# Substitutions at a Modelled Interface: Questions and Answers

The target is 4-methyl-5(B-hydroxyethyl)-thiazole monophosphate biosynthesis protein from Coriobacteriales.

Target sequence: MAKVAILLADGFETIEALAPADVLRRAGEDVSLVTINALPHVTTAHGIGIDCDATLDEYDFGACDLIVLPGGMPGTTNLRANERVCELTRQFMSEKRLGAICAAPSILAELGLLDGRVATCYPGCEGAFPAGVRPEELGVYTDDNLVTASGPGFAVDFGLALLELLEGAEAAQRIAAGMLVGR

Starting binder sequence: GLSLAEQLDRLRTAFENAEISYSEYKSEFDKLVEAGKKLGPDEKPEFRLKKAINRRTMFRYNMMSPEQQKRYQ

In silico complex, binder last:
Amino acid sequence: MAKVAILLADGFETIEALAPADVLRRAGEDVSLVTINALPHVTTAHGIGIDCDATLDEYDFGACDLIVLPGGMPGTTNLRANERVCELTRQFMSEKRLGAICAAPSILAELGLLDGRVATCYPGCEGAFPAGVRPEELGVYTDDNLVTASGPGFAVDFGLALLELLEGAEAAQRIAAGMLVGR
Amino acid sequence: GLSLAEQLDRLRTAFENAEISYSEYKSEFDKLVEAGKKLGPDEKPEFRLKKAINRRTMFRYNMMSPEQQKRYQ
């Protein structure tokens, strides 16, 4: 059972956070919705109020195996502006595992973390990407410890790729079958 | 000779055209990955990109229904 923190700021993309949370929890992972807000409540980019499991101060990132950065605006901007989120992003990119979707992979680029890596993002968010990093086709891509996805239409597959990273292909196939993915 | 990146492209194309089974595809992919590990820090950026593209292809196959997968068995 891996420990996963999905980092939420006001204005995050609802599907991009909740789909991987759903997929990973179906697989039995210990998934926490962790907000950068001072109180454990956050509002999505589409006006949905979410009760979070913790705030950044309350959550033990030392025991955490994977952090996930959902996209959405201004959610991505708010994550990028948070110094603790940037510190965690550097740490998990270097030492553990990281997922990022839609606009959120731009955070990795702006922090200088994509040199020599493979990552996708939402079309138009690649301004800070080094040359040769982004595949031409939209989708979900795994590069060692990093999973990135292009946008909300890939959010379920993004969750399944994160599960594959944590537990392997058989676990991801079992969950996908139970969710009727590819039917 | 063909570079490792070119070999990965040809391998993916053969699989996508159903010219080889998924089992054959996975086996050959693993051999090319092992060959690339012998390069160590000299691994070329294009090979790294082609590995990621092939892993995405294998991921998509694994998420297909059993009926869809029959074409590649």

Structures and binding effects alike are computed, by scoring interfaces that a model generated; nothing here is measured.

## I53→T + R56→S + N62→R

What happens when three helix 3 residues of the binder change together, I53→T, R56→S and N62→R? The working design, meaning the best so far, is for now the starting design.

Result: The trio scores far below the working design, which stays unchanged. Before the trial, binder R56 forms a salt bridge with target E137, hydrogen-bonds to the backbone of L138 and rests against Y141. N62 hydrogen-bonds to target Q173, while I53 only grazes Y141. With all three changed, the model gives no trustworthy placement, so no new contacts can be read. Losing the charge pair with E137 may contribute, but the trial cannot separate the three.

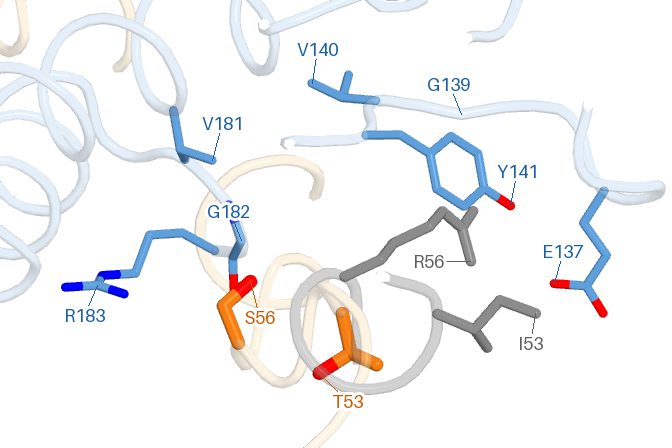
Close-up of R56→S and I53→T laid onto the earlier design's pose, with the old side chains gray, the new ones orange and target residues including E137, V140 and Y141 blue. In every panel, a dashed line is a polar contact in that particular model; the discussion ignores those that don't recur across predictions.

## A52→V

Does binder position 52, in helix 3, accept a slightly larger nonpolar side chain, A52→V?

Result: This substitution is predicted to be strongly damaging, and A52 stays. The alanine sits against target V118. Valine is nonpolar too, yet the model finds no reliable pose for it. The contacts do not explain so large a drop.

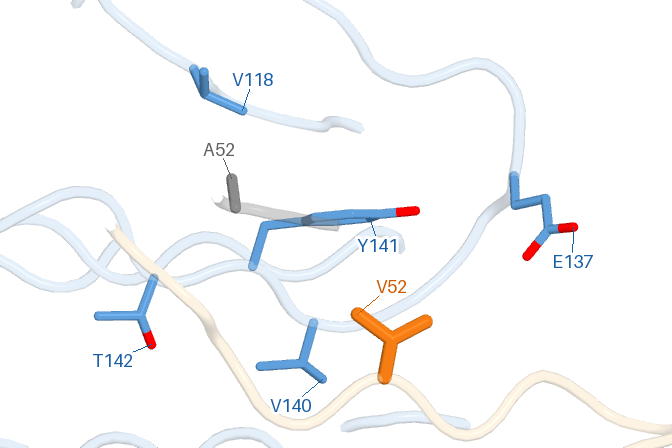
Close-up of A52→V laid onto the earlier design's pose, near target V118, Y141 and T142.

## R48→F + M63→L + M64→Q

How does the binder fare with R48→F and M63→L in helix 3 and M64→Q in the loop that follows?

Result: The modelled interface deteriorates badly, and none of the three is kept. In the working design, R48 hydrogen-bonds to the backbone of target G116, M63 lies against L160, A172 and Q173, and M64 hardly meets G182. No dependable pose replaces these contacts. Phenylalanine cannot supply R48's side-chain hydrogen bond, which may matter, but the blame cannot be divided.

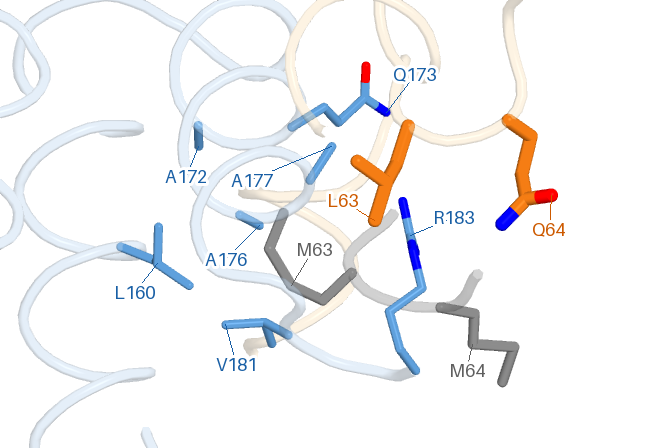
Close-up of M63→L and M64→Q laid onto the earlier design's pose, near target L160, A172 and Q173.

## A52→L + I53→L + M63→Q

What if helix 3 takes two leucines, A52→L and I53→L, along with a polar side chain, M63→Q?

Result: The combination is far inferior by the score, so the working design stands. A52 had touched target V118, I53 had made only slight contact with Y141, and M63 had covered L160, A172 and Q173. The variant has no pose firm enough to show what replaces them. Glutamine is more polar than methionine and so perhaps a poorer partner for L160 and A172, though the two leucines are equally open to suspicion.

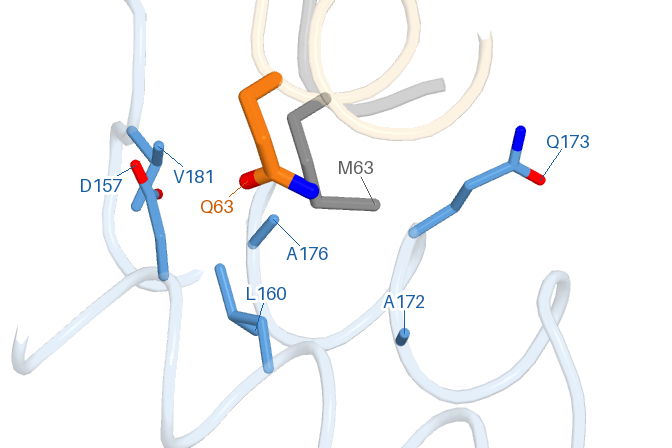
Close-up of M63→Q, near target L160, A172 and Q173.

## R56→S

What does R56→S do by itself, without the other two substitutions it first came with?

Result: Alone, it is expected to hurt, and by a large margin; R56 remains. The arginine's salt bridge with target E137, its hydrogen bond to the L138 backbone and its contact with Y141 have no confident replacement in the model. Serine is short and uncharged, so it cannot pair with E137, a likely reason for the drop.

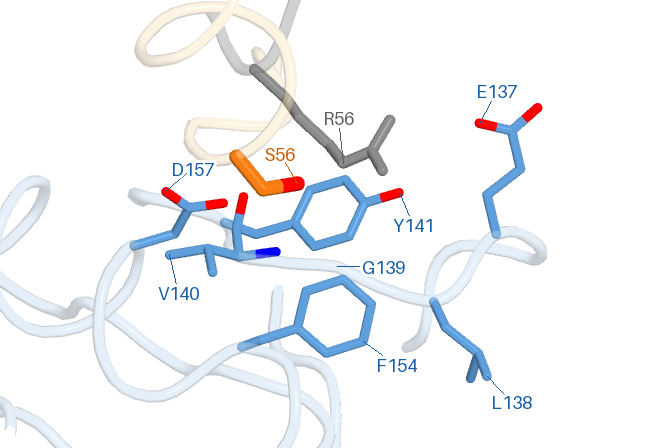
Close-up of R56→S laid onto the earlier design's pose, near target E137, L138 and Y141.

## N62→R

And N62→R alone, near the end of helix 3?

Result: The modelled interface improves greatly, and R62 joins the working design. The old asparagine hydrogen-bonded to target Q173 and lay against it. The arginine still touches Q173, reaches A169 and forms a salt bridge with E164. That new pairing of opposite charges probably helps. Elsewhere on the binder, R48 gains a salt bridge with target D143, though it also nears the like-charged R117, and Q68 gains a hydrogen bond to the G182 backbone.

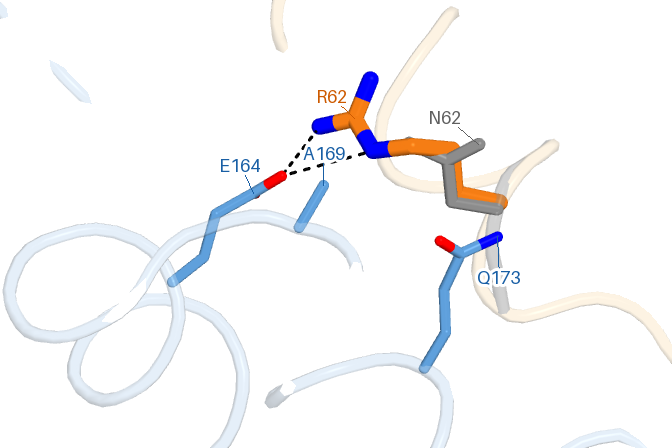
Close-up of N62→R, near target E164, A169 and Q173.

## R48→M + L49→E + Q68→I

Can the binder take R48→M and L49→E in helix 3 together with Q68→I in helix 4?

Result: It scores far below the working design, and all three are dropped. R48 had bonded to the G116 backbone and paired with target D143, L49 had nestled against V118 and P135, and Q68 had hydrogen-bonded to the G182 backbone. The variant's pose is too uncertain to show new contacts. One plausible problem is the charged glutamate facing nonpolar V118 and P135, but methionine and isoleucine also remove polar links.

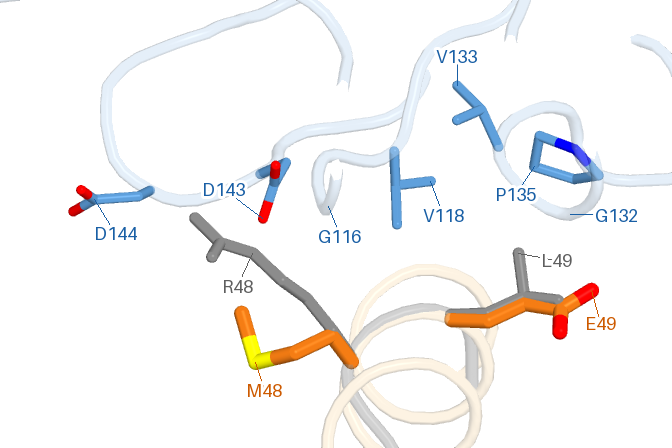
Close-up of R48→M and L49→E laid onto the earlier design's pose, near target G116, V118, P135 and D143.

## L49→M + R55→F + F59→R

What follows when three helix 3 residues change as L49→M, R55→F and F59→R?

Result: The trio is predicted to be highly damaging and is not carried forward. Here there is a pose to read, and the binder has shifted. M49 keeps target P135 but trades V118 for V133. F55, where arginine had only brushed T142, now lies against V140, D157, L160, A161 and E164, much of it ground that F59 had covered. R59 instead pairs with D157. Meanwhile R48 loses its salt bridge with D143, and R56 loses its own with E137. Those two lost charge pairs may outweigh the gains.

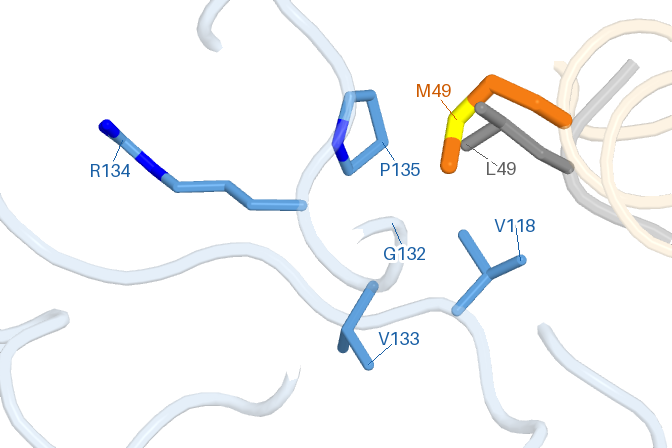
Close-up of L49→M, near target V118, V133 and P135.

## R56→K + F59→Q + R62→Q

How do three helix 3 changes, R56→K, F59→Q and R62→Q, act together?

Result: The modelled interface deteriorates sharply, and the working design keeps its arginines and phenylalanine. K56 holds the salt bridge with target E137 but loses R56's hydrogen bonds to the L138 backbone and to Y141. Q59 gives up D157, L160 and A161 for a hydrogen bond to T142. Q62 still meets Q173 but no longer pairs with E164. Binder R60 gains a salt bridge with E137, evidently not enough to compensate. The lost nonpolar contact and the lost charge pair are both likely contributors.

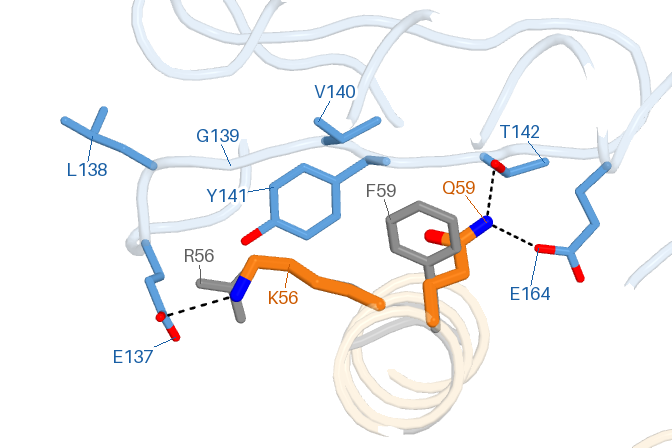
Close-up of R56→K and F59→Q, near target E137, Y141 and T142.

## R62→D

What if the charge at position 62 is reversed, R62→D?

Result: This single substitution is far inferior by the score, and R62 stays. The arginine had paired with target E164 and touched A169 and Q173; the aspartate variant yields no dependable pose. An acidic side chain cannot form that salt bridge and would probably be repelled by E164.

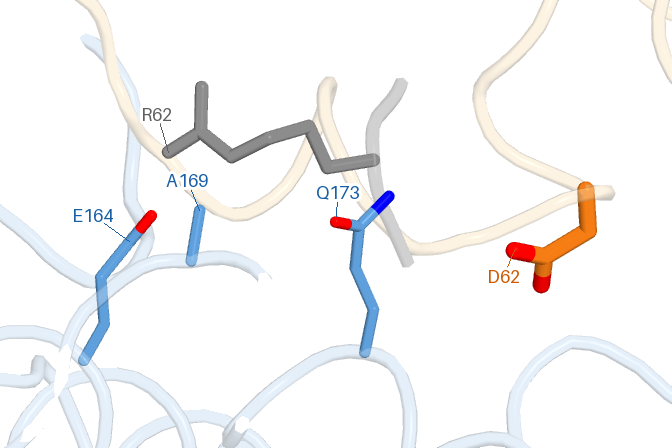
Close-up of R62→D laid onto the earlier design's pose, near target E164, A169 and Q173.

## A52→S

Would a small polar residue serve at position 52, as in A52→S?

Result: It is expected to hurt severely, so alanine is retained. A52 sits against target V118, and no reliable contact can be assigned to S52. Serine is close to alanine in size but more polar, which may suit nonpolar V118 less well, though that is a modest reason for so large a fall.

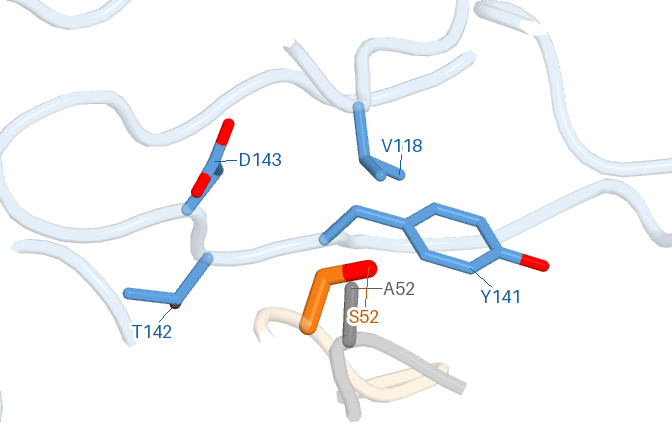
Close-up of A52→S, near target V118, Y141 and D143.

## L49→E + F59→M + R62→F

How does helix 3 cope with L49→E, F59→M and R62→F at once?

Result: The variant scores far below the working design, and nothing is carried forward. L49 had met target V118 and P135, F59 had covered D157, L160 and A161, and R62 had paired with E164. No trustworthy pose shows what the new side chains do. Phenylalanine at 62 has no charge to offer E164, a probable cost, but the other two changes could matter as much.

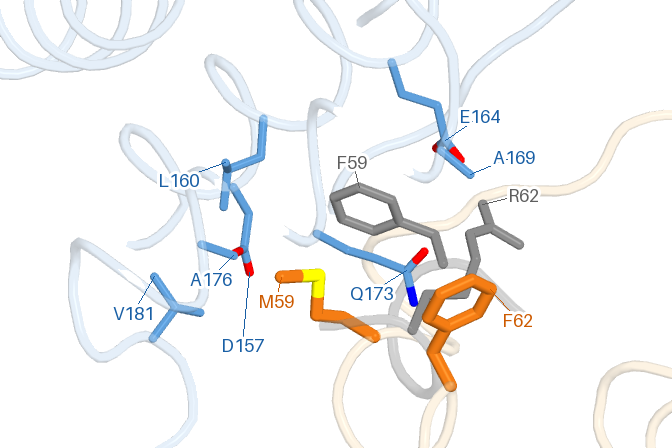
Close-up of F59→M and R62→F laid onto the earlier design's pose, near target D157, L160 and E164.

## R56→K

Is a positive charge at position 56 enough, as in R56→K alone?

Result: Apparently not: the substitution is predicted to be very damaging, and R56 stays. The arginine pairs with target E137 and also hydrogen-bonds to the L138 backbone and to Y141. Lysine keeps the charge but can form fewer hydrogen bonds, which may be the weakness. The model settles on no clear pose, so this remains a guess.

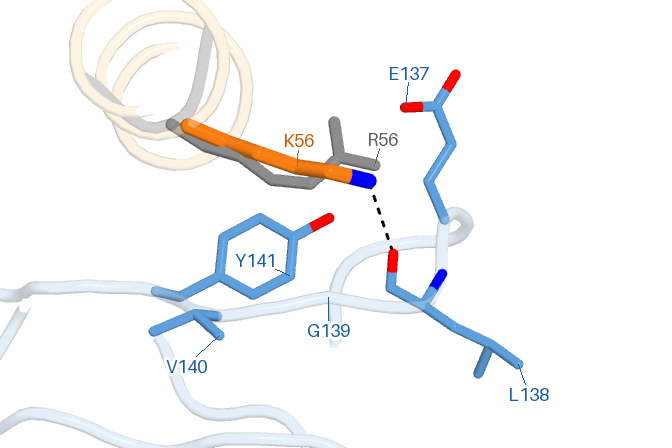
Close-up of R56→K, near target E137, L138 and Y141.

## F59→L

Can a nonpolar side chain without a ring replace the phenylalanine, F59→L?

Result: The modelled interface deteriorates by a wide margin, and F59 is kept. The phenylalanine lies against target D157, L160 and A161, whereas leucine gives no confident contacts. Leucine is smaller and not aromatic, so it probably covers this patch less fully.

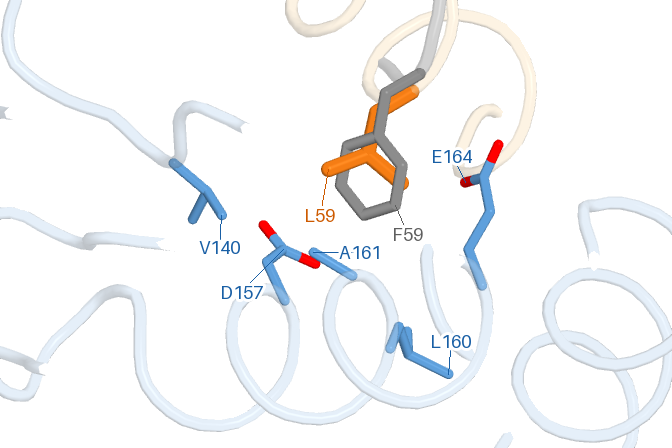
Close-up of F59→L, near target D157, L160 and A161.

## K38→G + P45→M + I53→T

What do K38→G in helix 2 and P45→M plus I53→T in helix 3 do as a group?

Result: The group is superior by the score, a plain gain, and all three enter the working design. Position 38 has no steady target contact before or after. P45 had none either, but M45 now rests against target G116 and V133. T53, like I53, only skims P135 and Y141. R56 loses its hydrogen bond to Y141. The longer, flexible methionine offers the clearest new contact, though its share of the gain is not isolated.

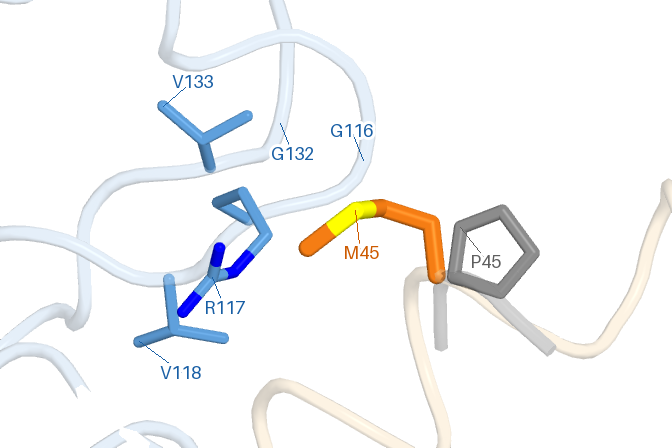
Close-up of P45→M, near target G116, V118 and V133.

## F59→Y + R62→F + S65→Q

Does the binder tolerate F59→Y and R62→F in helix 3 with S65→Q in the following loop?

Result: No, it is predicted to be heavily damaging, and the working design is unchanged. Y59 keeps target D157 and L160, adding a hydrogen bond to D157, but loses A161. F62 still touches Q173 without the salt bridge to E164. Q65 gains a hydrogen bond to R183, and M63 reaches A176, while Q68 loses its hold on G182. The missing charge pair at E164 is a likely cost, though the trial does not isolate it.

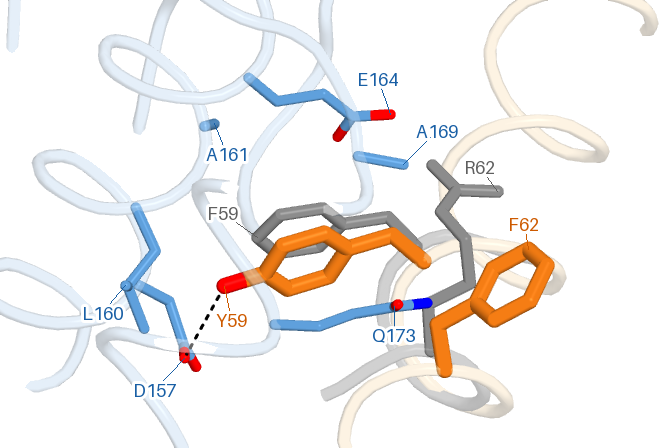
Close-up of F59→Y and R62→F, near target D157, L160 and E164.

## R48→K + A52→V + R56→S

What happens when R48→K, A52→V and R56→S, all in helix 3, are made together?

Result: The set is predicted to be advantageous, by a plain margin, and all three are carried forward. K48 keeps the hydrogen bond to the G116 backbone and the salt bridge with target D143. V52 touches Y141 and D143 as well as V118. S56 gives up E137 but hydrogen-bonds to the V140 backbone and stays against Y141. Binder R12, in helix 1, now pairs with E137. That replacement may explain why S56 is acceptable here when it fared so poorly alone, although the changes were not tested separately in this setting.

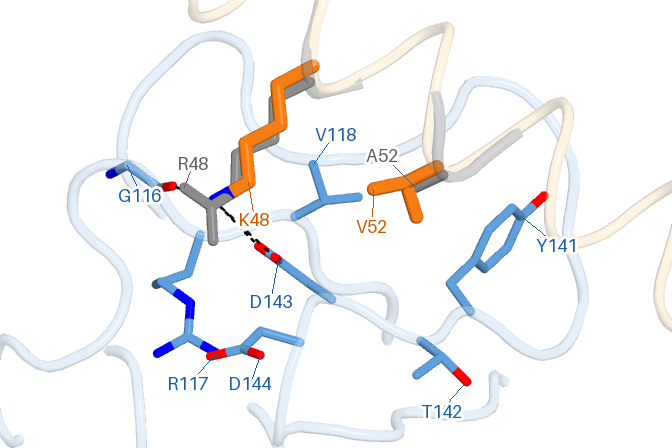
Close-up of R48→K and A52→V, near target G116, V118, Y141 and D143.

## L49→M + F59→H + R62→E

How does the updated design respond to L49→M, F59→H and R62→E in helix 3?

Result: It scores far below the working design, and none of the three is adopted. M49 keeps target V118 and P135 and adds V133 and R134. H59 holds L160 and A161 and hydrogen-bonds to E164, but loses D157. E62 still touches Q173, yet its negative charge now sits near that of E164. Repulsion there, in place of a salt bridge, is a likely cause, though the other two changes may share it.

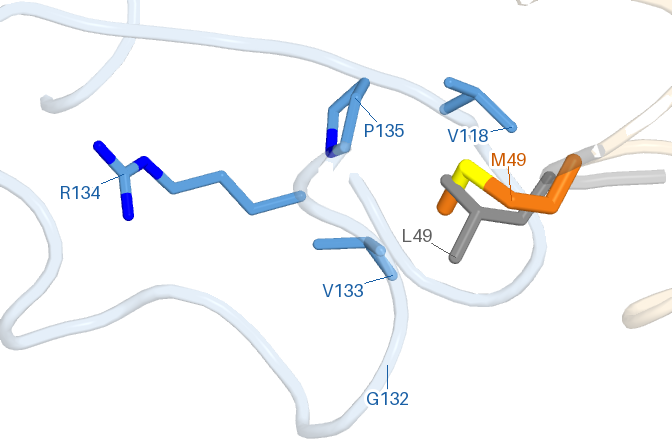
Close-up of L49→M, near target V118, V133 and P135.

## The final design

Which design is best overall? It is the starting design with K38→G, P45→M, R48→K, A52→V, I53→T, R56→S and N62→R, and it is predicted to be far superior to the start.

Final binder sequence: GLSLAEQLDRLRTAFENAEISYSEYKSEFDKLVEAGKGLGPDEKMEFKLKKVTNRSTMFRYRMMSPEQQKRYQ

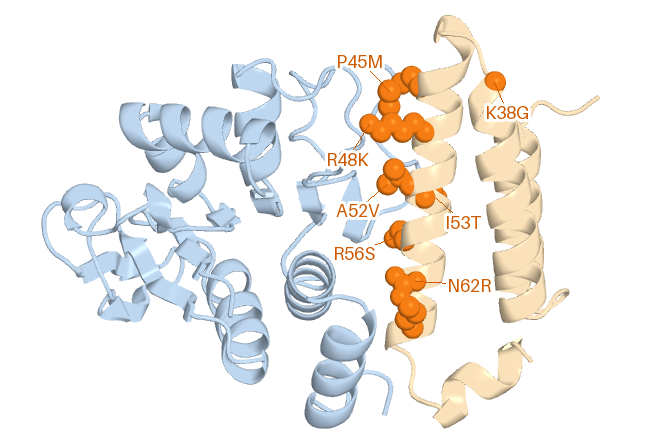
The whole final complex, with the target pale blue, the binder pale orange and the side chains that differ from the start shown as orange spheres.

## What does this target want from a binder?

The predictions favor a helix with positive charge where the target is acidic and nonpolar bulk where it is not. Position 62 gives the clearest lesson: arginine pairs with target E164 and helps greatly by itself, while aspartate is very damaging by itself. Glutamine, phenylalanine and glutamate there also appear only in losing sets.

Position 59 favors phenylalanine against D157, L160 and A161. Leucine alone fails, and every other replacement belongs to a losing group. Target E137 seems to want a positive partner. R56 supplies it at first, and R12 does so once S56 arrives with K48 and V52. Changing R56 alone, even to lysine, is best avoided in the earlier settings.

Position 48 appears to suit a positive side chain that reaches D143 and the G116 backbone. Position 52 depends on its surroundings, since valine fails alone yet belongs to a winning set. The evidence is softer for leucine at 49, methionine at 45 and 63, and glutamine at 68. Each makes useful modelled contacts, but none has been tested alone. Above all, the predictions advise against placing an acidic side chain beside E164 or giving up the aromatic ring at 59.